# A minibinder against a bacterial GIY-YIG domain protein

The starting design was a 93-residue minibinder modelled against a bacterial GIY-YIG domain-containing protein.

Target sequence: MSWFLYLVQGKDSSLYTGITTDIQRRVKEHNQKKGAKALRGKLPVKLVYQEVFSDKISAAKREIEIKKLRREEKLELIGAVAQW

Starting design: SPGPGITVSVPVPDPDGSEAFRQLLSEIVDVLAAAGIPVRFILRPDASEEALEAFVRKIRELAESLRDDPDGQRRLEELAARYAELWAEQAAQ

Structure prediction before any mutation:
């Protein structure tokens, strides 16, 4: 079953990393204040990065890797000169 | 699990229209996983025809490896064609 690793960016430019089986549903949940509490006060968020994996374990390992990155490293991953 | 397997760069021409591409990519990933080929797709905003051609070629190579599974092979070829069709539709916007 495919799992998505994703980053969203809040209106304050902060970055949030997560995993889900359905990016569109999860982003909608965040923007309806039904998602991550860390995004409160930073709505709306927009999707800025995504990877697809064959299984949850692989996506979760990637999530841990990305959460350890510094902000500048996350921006490099996103391609800082290309806007989504 | 054996990890993410093969890493493939996947061009998406317009991030705002990416849901339809995600649906096709999920179908491709599921067919490949069922055939024992785990993948990691990195979606990149990239509207170049060269990137699309490279992606379609990669999926067709994987489909070729499924000669002992003709339904899976046919399904991957169909999905690659649908990806290219969606690409052309969004490039026309």
């Amino acid at each position: 079953m495919s799992w998505f690793l994703y980053l969203v960016q809040g209106k304050d430019s902060s970055l949030y990393t997560g995993i889900t089986t359905d990016i569109q549903r999860r982003v909608k949940e965040h923007n309806q204040k039904k998602g991550a509490k860390a995004l409160r006060g930073k709505l709306p968020v927009k999707l800025v990065y995504q990877e697809v994996f064959s299984d949850k374990i692989s996506a979760a390992k990637r999530e841990i890797e990305i959460k350890k990155l510094r902000r500048e490293e996350k921006l490099e991953l996103i391609g800082a000169v290309a806007q989504w | 699990s054996p990890g993410p397997g093969i890493t493939v760069s996947v061009p998406v021409p317009d991030p705002d229209g990416s849901e339809a591409f995600r649906q096709l990519l999920s179908e491709i990933v599921d067919v490949l996983a069922a055939a024992g080929i785990p993948v990691r797709f990195i979606l990149r905003p990239d509207a170049s025809e060269e990137a699309l051609e490279a992606f379609v070629r990669k999926i067709r190579e994987l489909a070729e490896s499924l000669r002992d599974d003709p339904d899976g092979q046919r399904r991957l070829e169909e999905l690659a064609a649908r990806y290219a069709e969606l690409w052309a539709e969004q490039a026309a916007q």

All structures and binding effects here are model predictions, and none is an experimental finding.

The binder's second strand paired with a target strand, Phe41 and Leu43 forming backbone hydrogen bonds with target Val52 and Gln50. Binder Arg40 made a salt bridge with target Glu51. Alongside, the first helix ran past target Gln24, Phe4, Ser2 and Ser54.

Each mutant was built on the incumbent, the best design up to that point, and compared with it. Mutations always refer to the binder.

## The first helix and the binder's body

The first mutant was Arg22Gln + Ile42Val. Arg22 had rested against target Phe4 and Ile23 and hydrogen-bonded to Gln50, while Ile42 lay on target Tyr49 and Glu51. The mutant was predicted to bind more tightly and became the incumbent. Gln22 kept the arginine's partners and added a hydrogen bond to target Gln24, and Val42 covered the same residues as isoleucine. A compact amide may suit this partly polar patch, though either mutation could have been responsible.

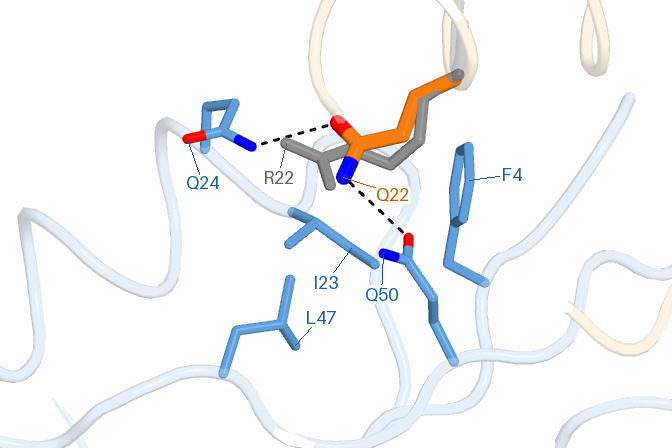
Arg22Gln near target Phe4, Ile23, Gln24 and Gln50, with the old side chain gray, the new one orange and target residues blue. Dashes in these pictures mark polar contacts in a single prediction; some don't hold up in repeat predictions, and the text doesn't count them.

Gln22Trp + Pro38Thr replaced that glutamine and a loop proline that grazed target Ser54. Modelled in the complex, this seemed a weaker binder. Trp22 reached target Leu47 but lost the hydrogen bond to Gln24, while Thr38 stayed peripheral. The ring's extra surface may have been poor compensation for a polar contact.

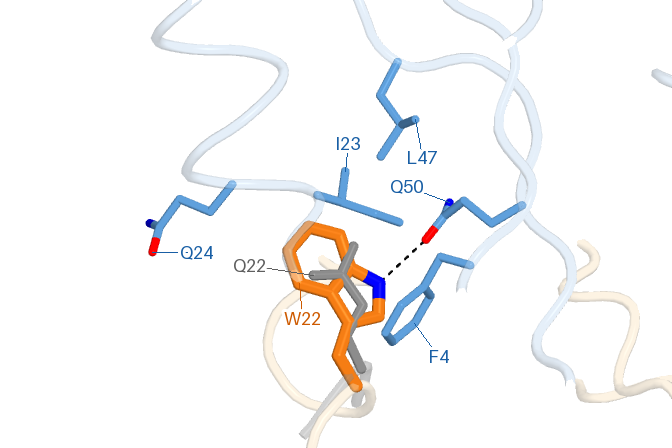
Gln22Trp among target Phe4, Ile23, Gln24, Leu47 and Gln50.

Glu53Gln + Trp87His altered the second and third helices, at positions with no lasting hold on the target. The predicted verdict was improved binding, and both were carried forward. Neither new residue engaged the target, so the contacts offered no explanation.

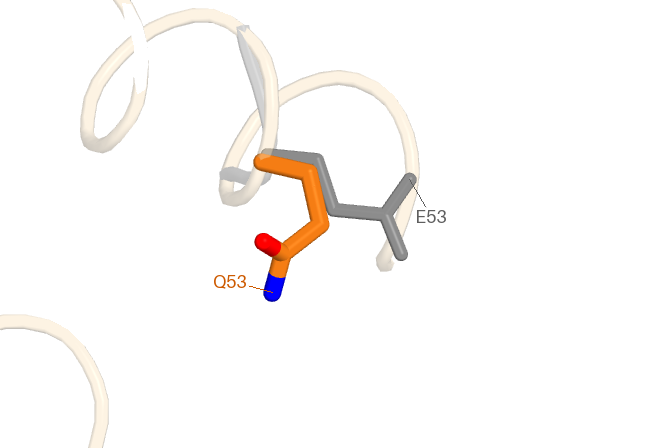
Binder Glu53Gln, with no target residue near enough to draw.

## Around the paired strands

In Leu25Ala + Phe41Val, the leucine had made no consistent target contact, whereas Phe41 both paired with target Val52 and leaned its ring on it. Binding was predicted to be much looser. Val41 kept the backbone bond but lost the side-chain contact, although Ala25 now met Val52. Shrinking two hydrophobic residues probably left the junction of helix and strand underfilled.

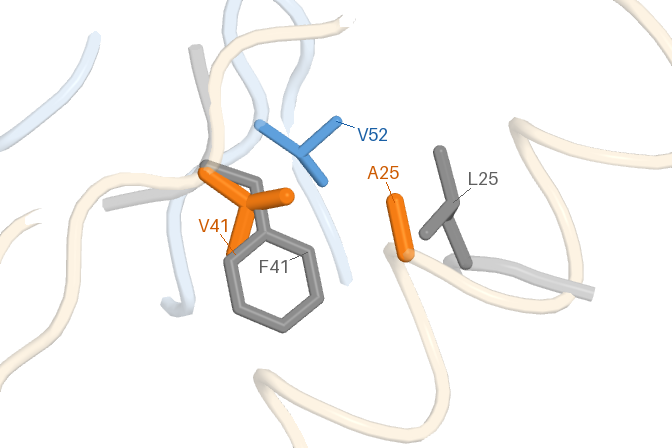
Phe41Val and Leu25Ala beside target Val52.

Next came Asp16His + Glu19Phe + Pro38Ala + Leu43Tyr. In the incumbent, Asp16 formed a salt bridge with target Lys46, and Glu19, Pro38 and Leu43 met target Gln24, Ser54 and Gln50, respectively. The modelled mutant seemed a far weaker binder. His16 left the target, Phe19 spread onto target Ile23, Val27 and Leu47, and Tyr43 reached Val52. Binder Gln22 lost its hydrogen bonds to Gln24 and Gln50, so the new rings may have disturbed that polar arrangement.

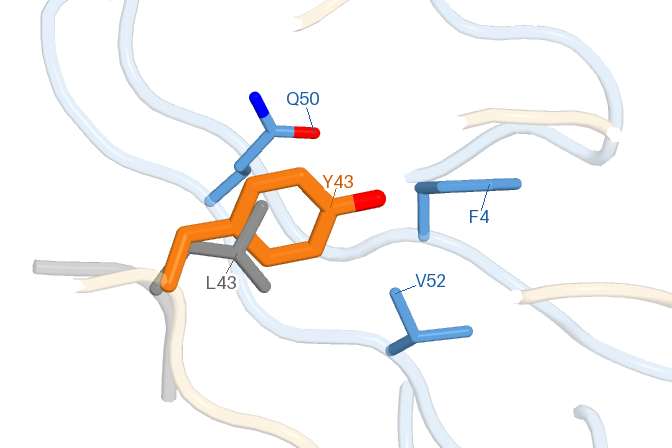
Leu43Tyr with target Phe4, Gln50 and Val52.

## The helix face and the leading loop

Glu19Ala + Ser26Ala trimmed one side chain lying against target Gln24 and another hydrogen-bonded to target Ser2. The predicted verdict was essentially unchanged binding, and the incumbent stayed. Ala19 still touched Gln24, Ala26 met target Phe4, and binder Asp30 gained a hydrogen bond to Ser2. Neither original side chain appeared essential.

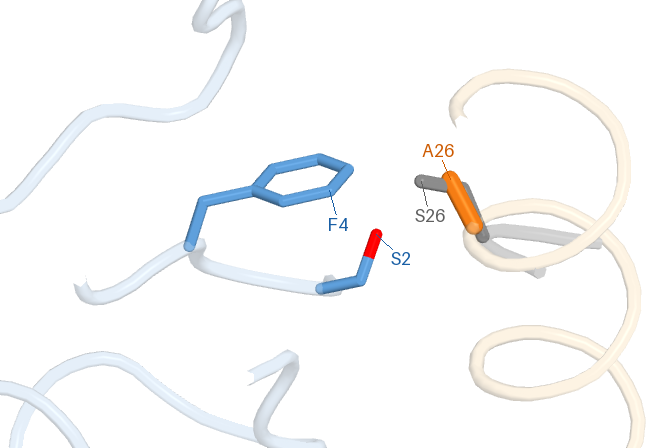
Ser26Ala next to target Ser2 and Phe4.

Gly5Met + Asp16Gln + Asp30Gln + Ala88Arg followed. Gly5 and Ala88 had no persistent partners, Asp16 paired with target Lys46, and Asp30 bonded to the backbone of target Ser2. This mutant was predicted to bind more tightly and took over as incumbent.

Met5 settled on target Phe53. Gln16 traded the salt bridge for hydrogen bonds with target Gln24 and Leu47, Gln30 bonded to target Met1, Ser2 and Ser54, and Arg88 stayed clear. Binder Gln22 shifted toward target Asp22 and the nearby backbone. Glutamine reaches farther than aspartate and both donates and accepts hydrogen bonds, which plausibly suited the exposed backbone here, but no mutation was tested alone.

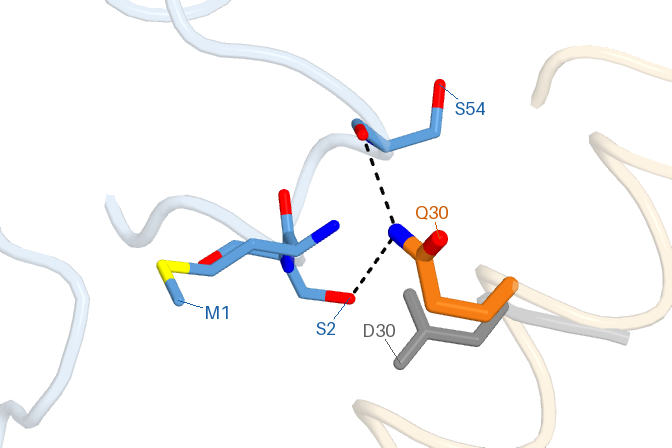
Asp30Gln with target Met1, Ser2 and Ser54.

## The loop and the two ends of the strand

Ser18Gly + Arg44Asn changed two fringe residues, the serine brushing target Gln24 and the arginine target Tyr49 and Leu77. In the model it seemed a weaker binder. Asn44 found target Val81 and the backbone of Ala82, but binder Gln22 lost its bonds to target Asp22 and Ile23. Glycine may have loosened the approach to the first helix.

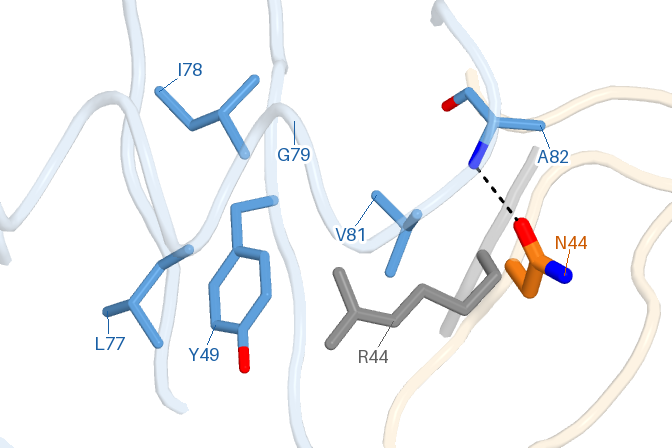
Arg44Asn near target Tyr49, Leu77, Val81 and Ala82.

For Pro15Leu + Leu43Ser, the proline had skimmed target Leu47 and Gln50, and the leucine had lain against Gln50. The predicted verdict was reduced binding. Leu15 met target Val48 and Gln50, and Ser43 kept the strand pairing while adding a hydrogen bond to Gln50. However, binder Gln16 lost its bond to target Gln24. Losing either the proline's rigidity or the leucine's hydrophobic bulk could have been costly.

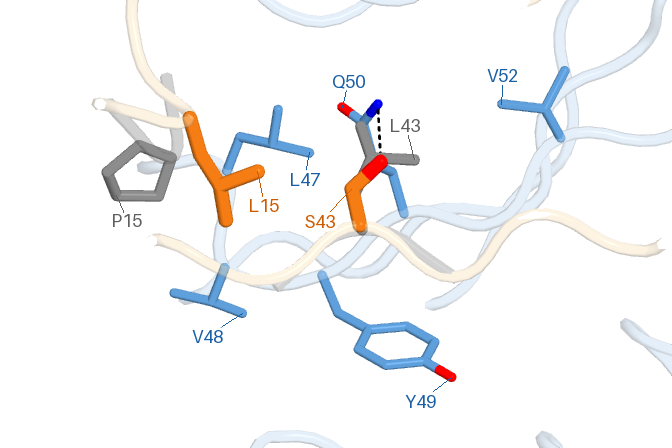
Pro15Leu and Leu43Ser along target Leu47, Val48, Gln50 and Val52.

Glu19His + Arg44Lys replaced a glutamate that touched target Gln24, close to the like-charged Asp22, and the arginine skirting target Tyr49 and Leu77. Predicted binding was on a par with the incumbent, which was retained. His19 kept the Gln24 contact without the repulsion, and Lys44 reached target Val81. Both positions seemed to allow some latitude.

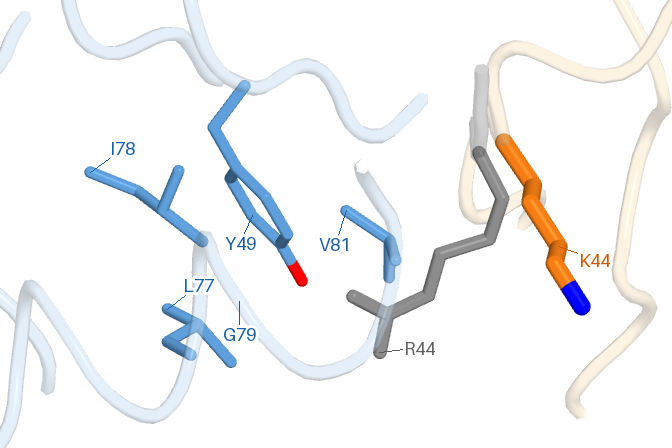
Arg44Lys near target Tyr49, Leu77 and Val81.

Arg40Glu + Phe41Glu put acids in place of the arginine bridging to target Glu51 and the ring covering target Val52. This appeared a far weaker binder, and the model could not place it reliably. With no contacts to interpret, I can only suspect repulsion from Glu51 and the cost of a charge at a hydrophobic site.

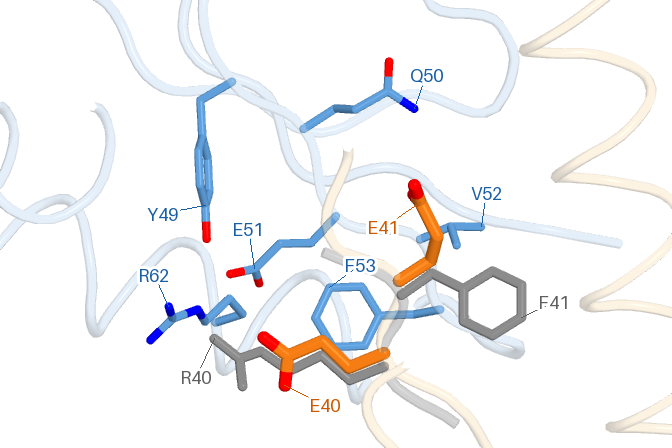
Arg40Glu and Phe41Glu with target Glu51, Val52, Phe53 and Arg62.

Pro15Asp + Ser18Gly + Ala33Glu + Arg44Ile involved only glancing contacts, with target Leu47 and Gln50, Gln24, Ser54, and Tyr49 and Leu77, respectively. The predicted verdict was greatly reduced binding, again without a trustworthy placement. No culprit could be identified, though residues that contribute little directly may still shape the binder.

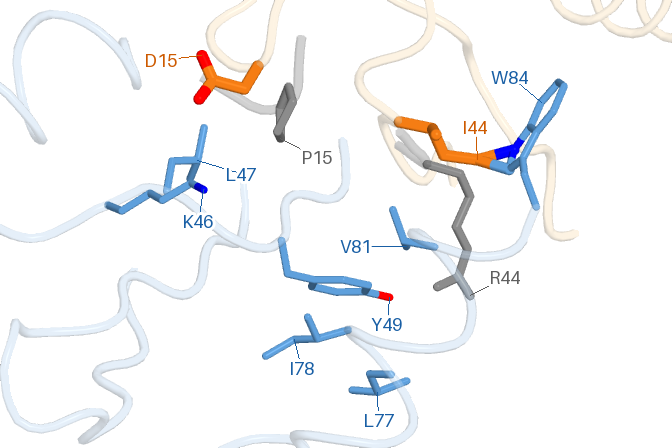
Arg44Ile and Pro15Asp with target Lys46, Leu47, Tyr49, Leu77 and Trp84.

In Gln16Tyr + Val39Ala, the glutamine had bonded to target Gln24 and Leu47, and the valine had lightly touched target Val52, Phe53 and Ser54. The mutant was predicted to bind more loosely. Tyr16 lay on target Leu47 and Val48 without those hydrogen bonds, binder Gln22 let go of target Asp22, and Ala39 remained marginal. The ring probably could not replace the glutamine's polar anchoring.

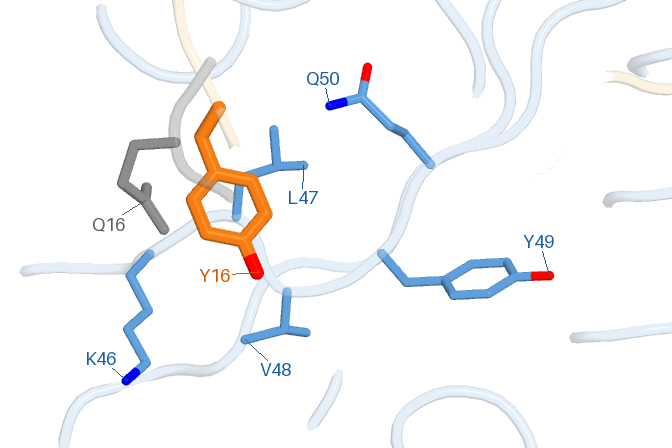
Gln16Tyr beside target Lys46, Leu47 and Val48.

Val39Met + Arg40Leu changed the same valine and the arginine that lay across target Glu51 and Phe53. The modelled mutant seemed much weaker. Met39 only grazed target Val52, while Leu40 kept the arginine's nonpolar contacts but could not form its salt bridge. Covering this surface was apparently not enough, though the methionine may share the blame.

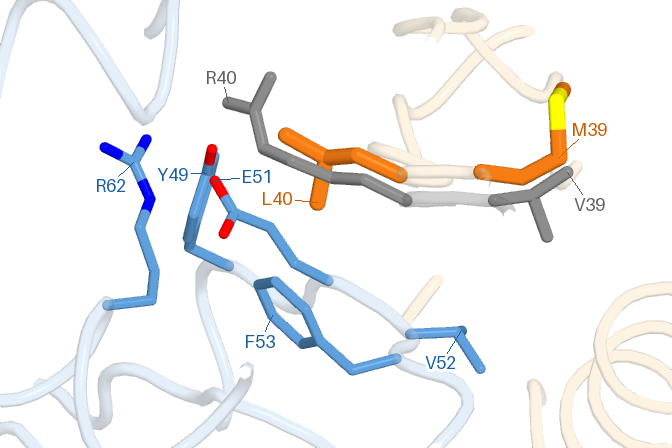
Arg40Leu and Val39Met opposite target Glu51, Val52, Phe53 and Arg62.

## Helix and strand together

Gln22Ile + Ala33Ile + Val39Arg + Val42Ser removed the glutamine bonded to target Asp22, Ile23 and Gln24, two light contacts near target Ser54, and the valine on target Tyr49 and Glu51. The predicted verdict was sharply reduced binding. The binder shifted: Ile22 moved to target Ser2 and Val52, Arg39 reached target Trp84, Ile33 came away, and Ser42 kept only Tyr49. Weakening helix and strand contacts together probably let it slide.

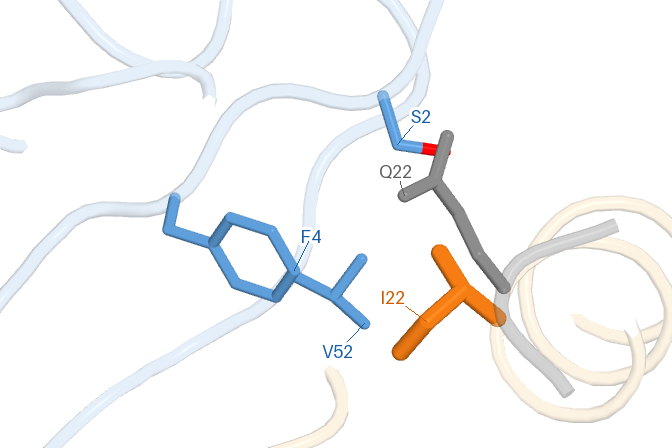
Gln22Ile with target Ser2, Phe4 and Val52, the incumbent superposed on the mutant's pose.

Ser18Tyr + Leu43His introduced rings where serine had brushed target Gln24 and leucine had lain on target Gln50. Binding was predicted to be far looser. Tyr18 contacted target Ile23, Leu47 and Gln50, and His43 added a hydrogen bond to Gln50, but binder Gln16 lost its hold on Gln24 and Leu47. The tyrosine may have crowded it out.

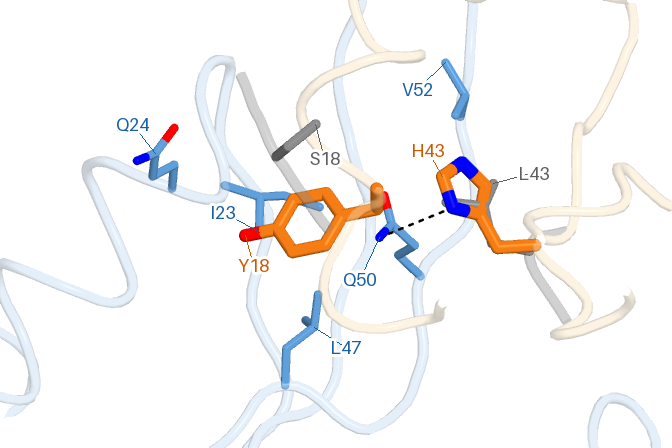
Leu43His and Ser18Tyr among target Ile23, Gln24, Leu47 and Gln50.

Gln22Met + Val42Ile exchanged the amide bonded around target Asp22 and restored the original residue over target Tyr49 and Glu51. In the modelled complex it seemed a weaker binder. Ile42 kept the valine's partners, while Met22 touched target Phe4 and Gln50 without hydrogen bonding. As methionine is close to glutamine in size, this suggested that polarity mattered at position 22, although the isoleucine could have contributed.

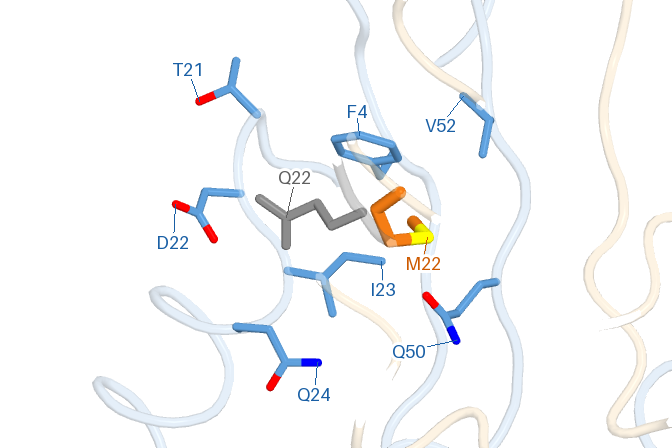
Gln22Met near target Phe4, Asp22, Ile23, Gln24 and Gln50.

Arg40Glu + Val42Ala changed two residues touching target Glu51, of which the arginine also sat near the positively charged target Arg62. The predicted verdict was much reduced binding. Glu40 gained a salt bridge with Arg62 but faced a like charge in Glu51, and Ala42 hardly reached the target strand. The new ion pair apparently could not offset the repulsion and lost packing.

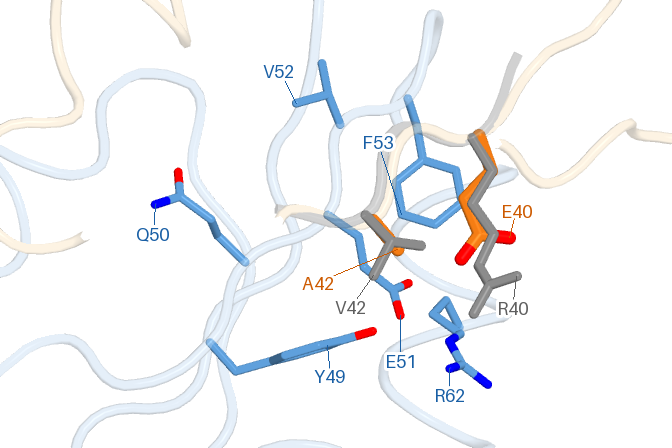
Arg40Glu and Val42Ala with target Tyr49, Glu51, Phe53 and Arg62.

Ser26Lys + Arg40Tyr replaced a serine whose backbone bonded to target Ser2 and the arginine paired with target Glu51. The mutant was predicted to bind far more loosely. Lys26 kept the backbone bond and reached target Phe4 and Thr21. Tyr40 covered Glu51 and Phe53 without a salt bridge, a loss shared by every modelled replacement of Arg40 and so the likelier cause.

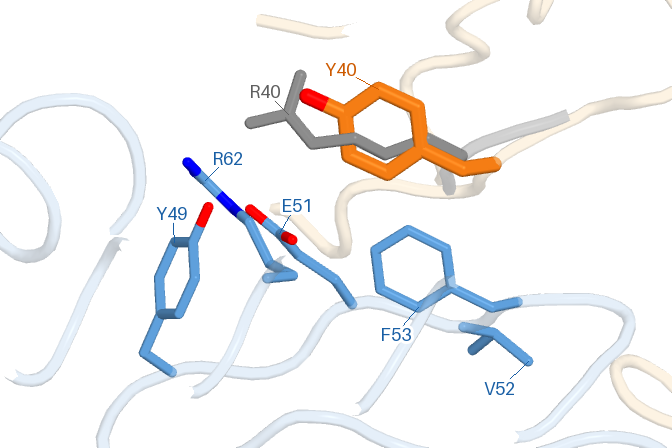
Arg40Tyr opposite target Glu51, Phe53 and Arg62.

## What the target wants

The best design carried Gly5Met + Asp16Gln + Arg22Gln + Asp30Gln + Ile42Val + Glu53Gln + Trp87His + Ala88Arg. It was predicted to bind far better than the start, with a confidently modelled interface.

Final design: SPGPMITVSVPVPDPQGSEAFQQLLSEIVQVLAAAGIPVRFVLRPDASEEALQAFVRKIRELAESLRDDPDGQRRLEELAARYAELHREQAAQ

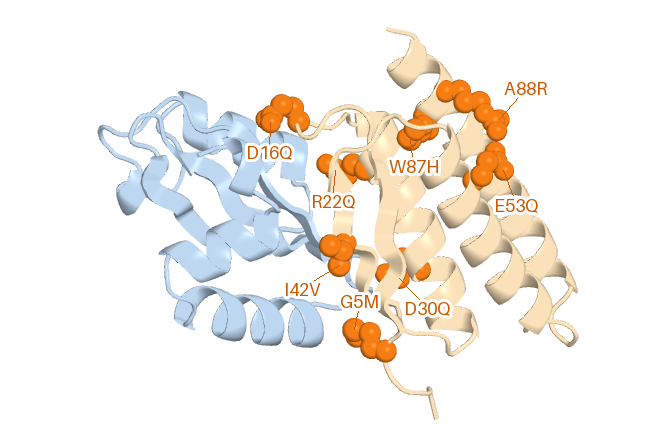
The final complex, with the target pale blue, the binder pale orange and side chains that differ from the start as orange spheres.

The predictions favored a binder strand paired with target Gln50 and Val52, carrying arginine at 40 for target Glu51, phenylalanine at 41, valine at 42 and leucine at 43. Around it, they favored glutamines at binder positions 16, 22 and 30, hydrogen-bonding near target Leu47, Asp22 to Gln24, and the N-terminus. Methionine at 5 and valine at 29 supplied hydrophobic cover for target Phe53. Binder positions 19, 26 and 44 accepted some modest changes. Because mutations always came in groups, each of these preferences is an inference.

The predictions argued against removing the positive charge at binder position 40, shrinking or charging the strand's hydrophobic residues, and making position 22 nonpolar. Rings at 16, 18 or 43 and glycine at 18 also appeared only in mutants predicted to be weaker. Extra contacts were seldom worth having when they came at the expense of the glutamines' hydrogen bonds.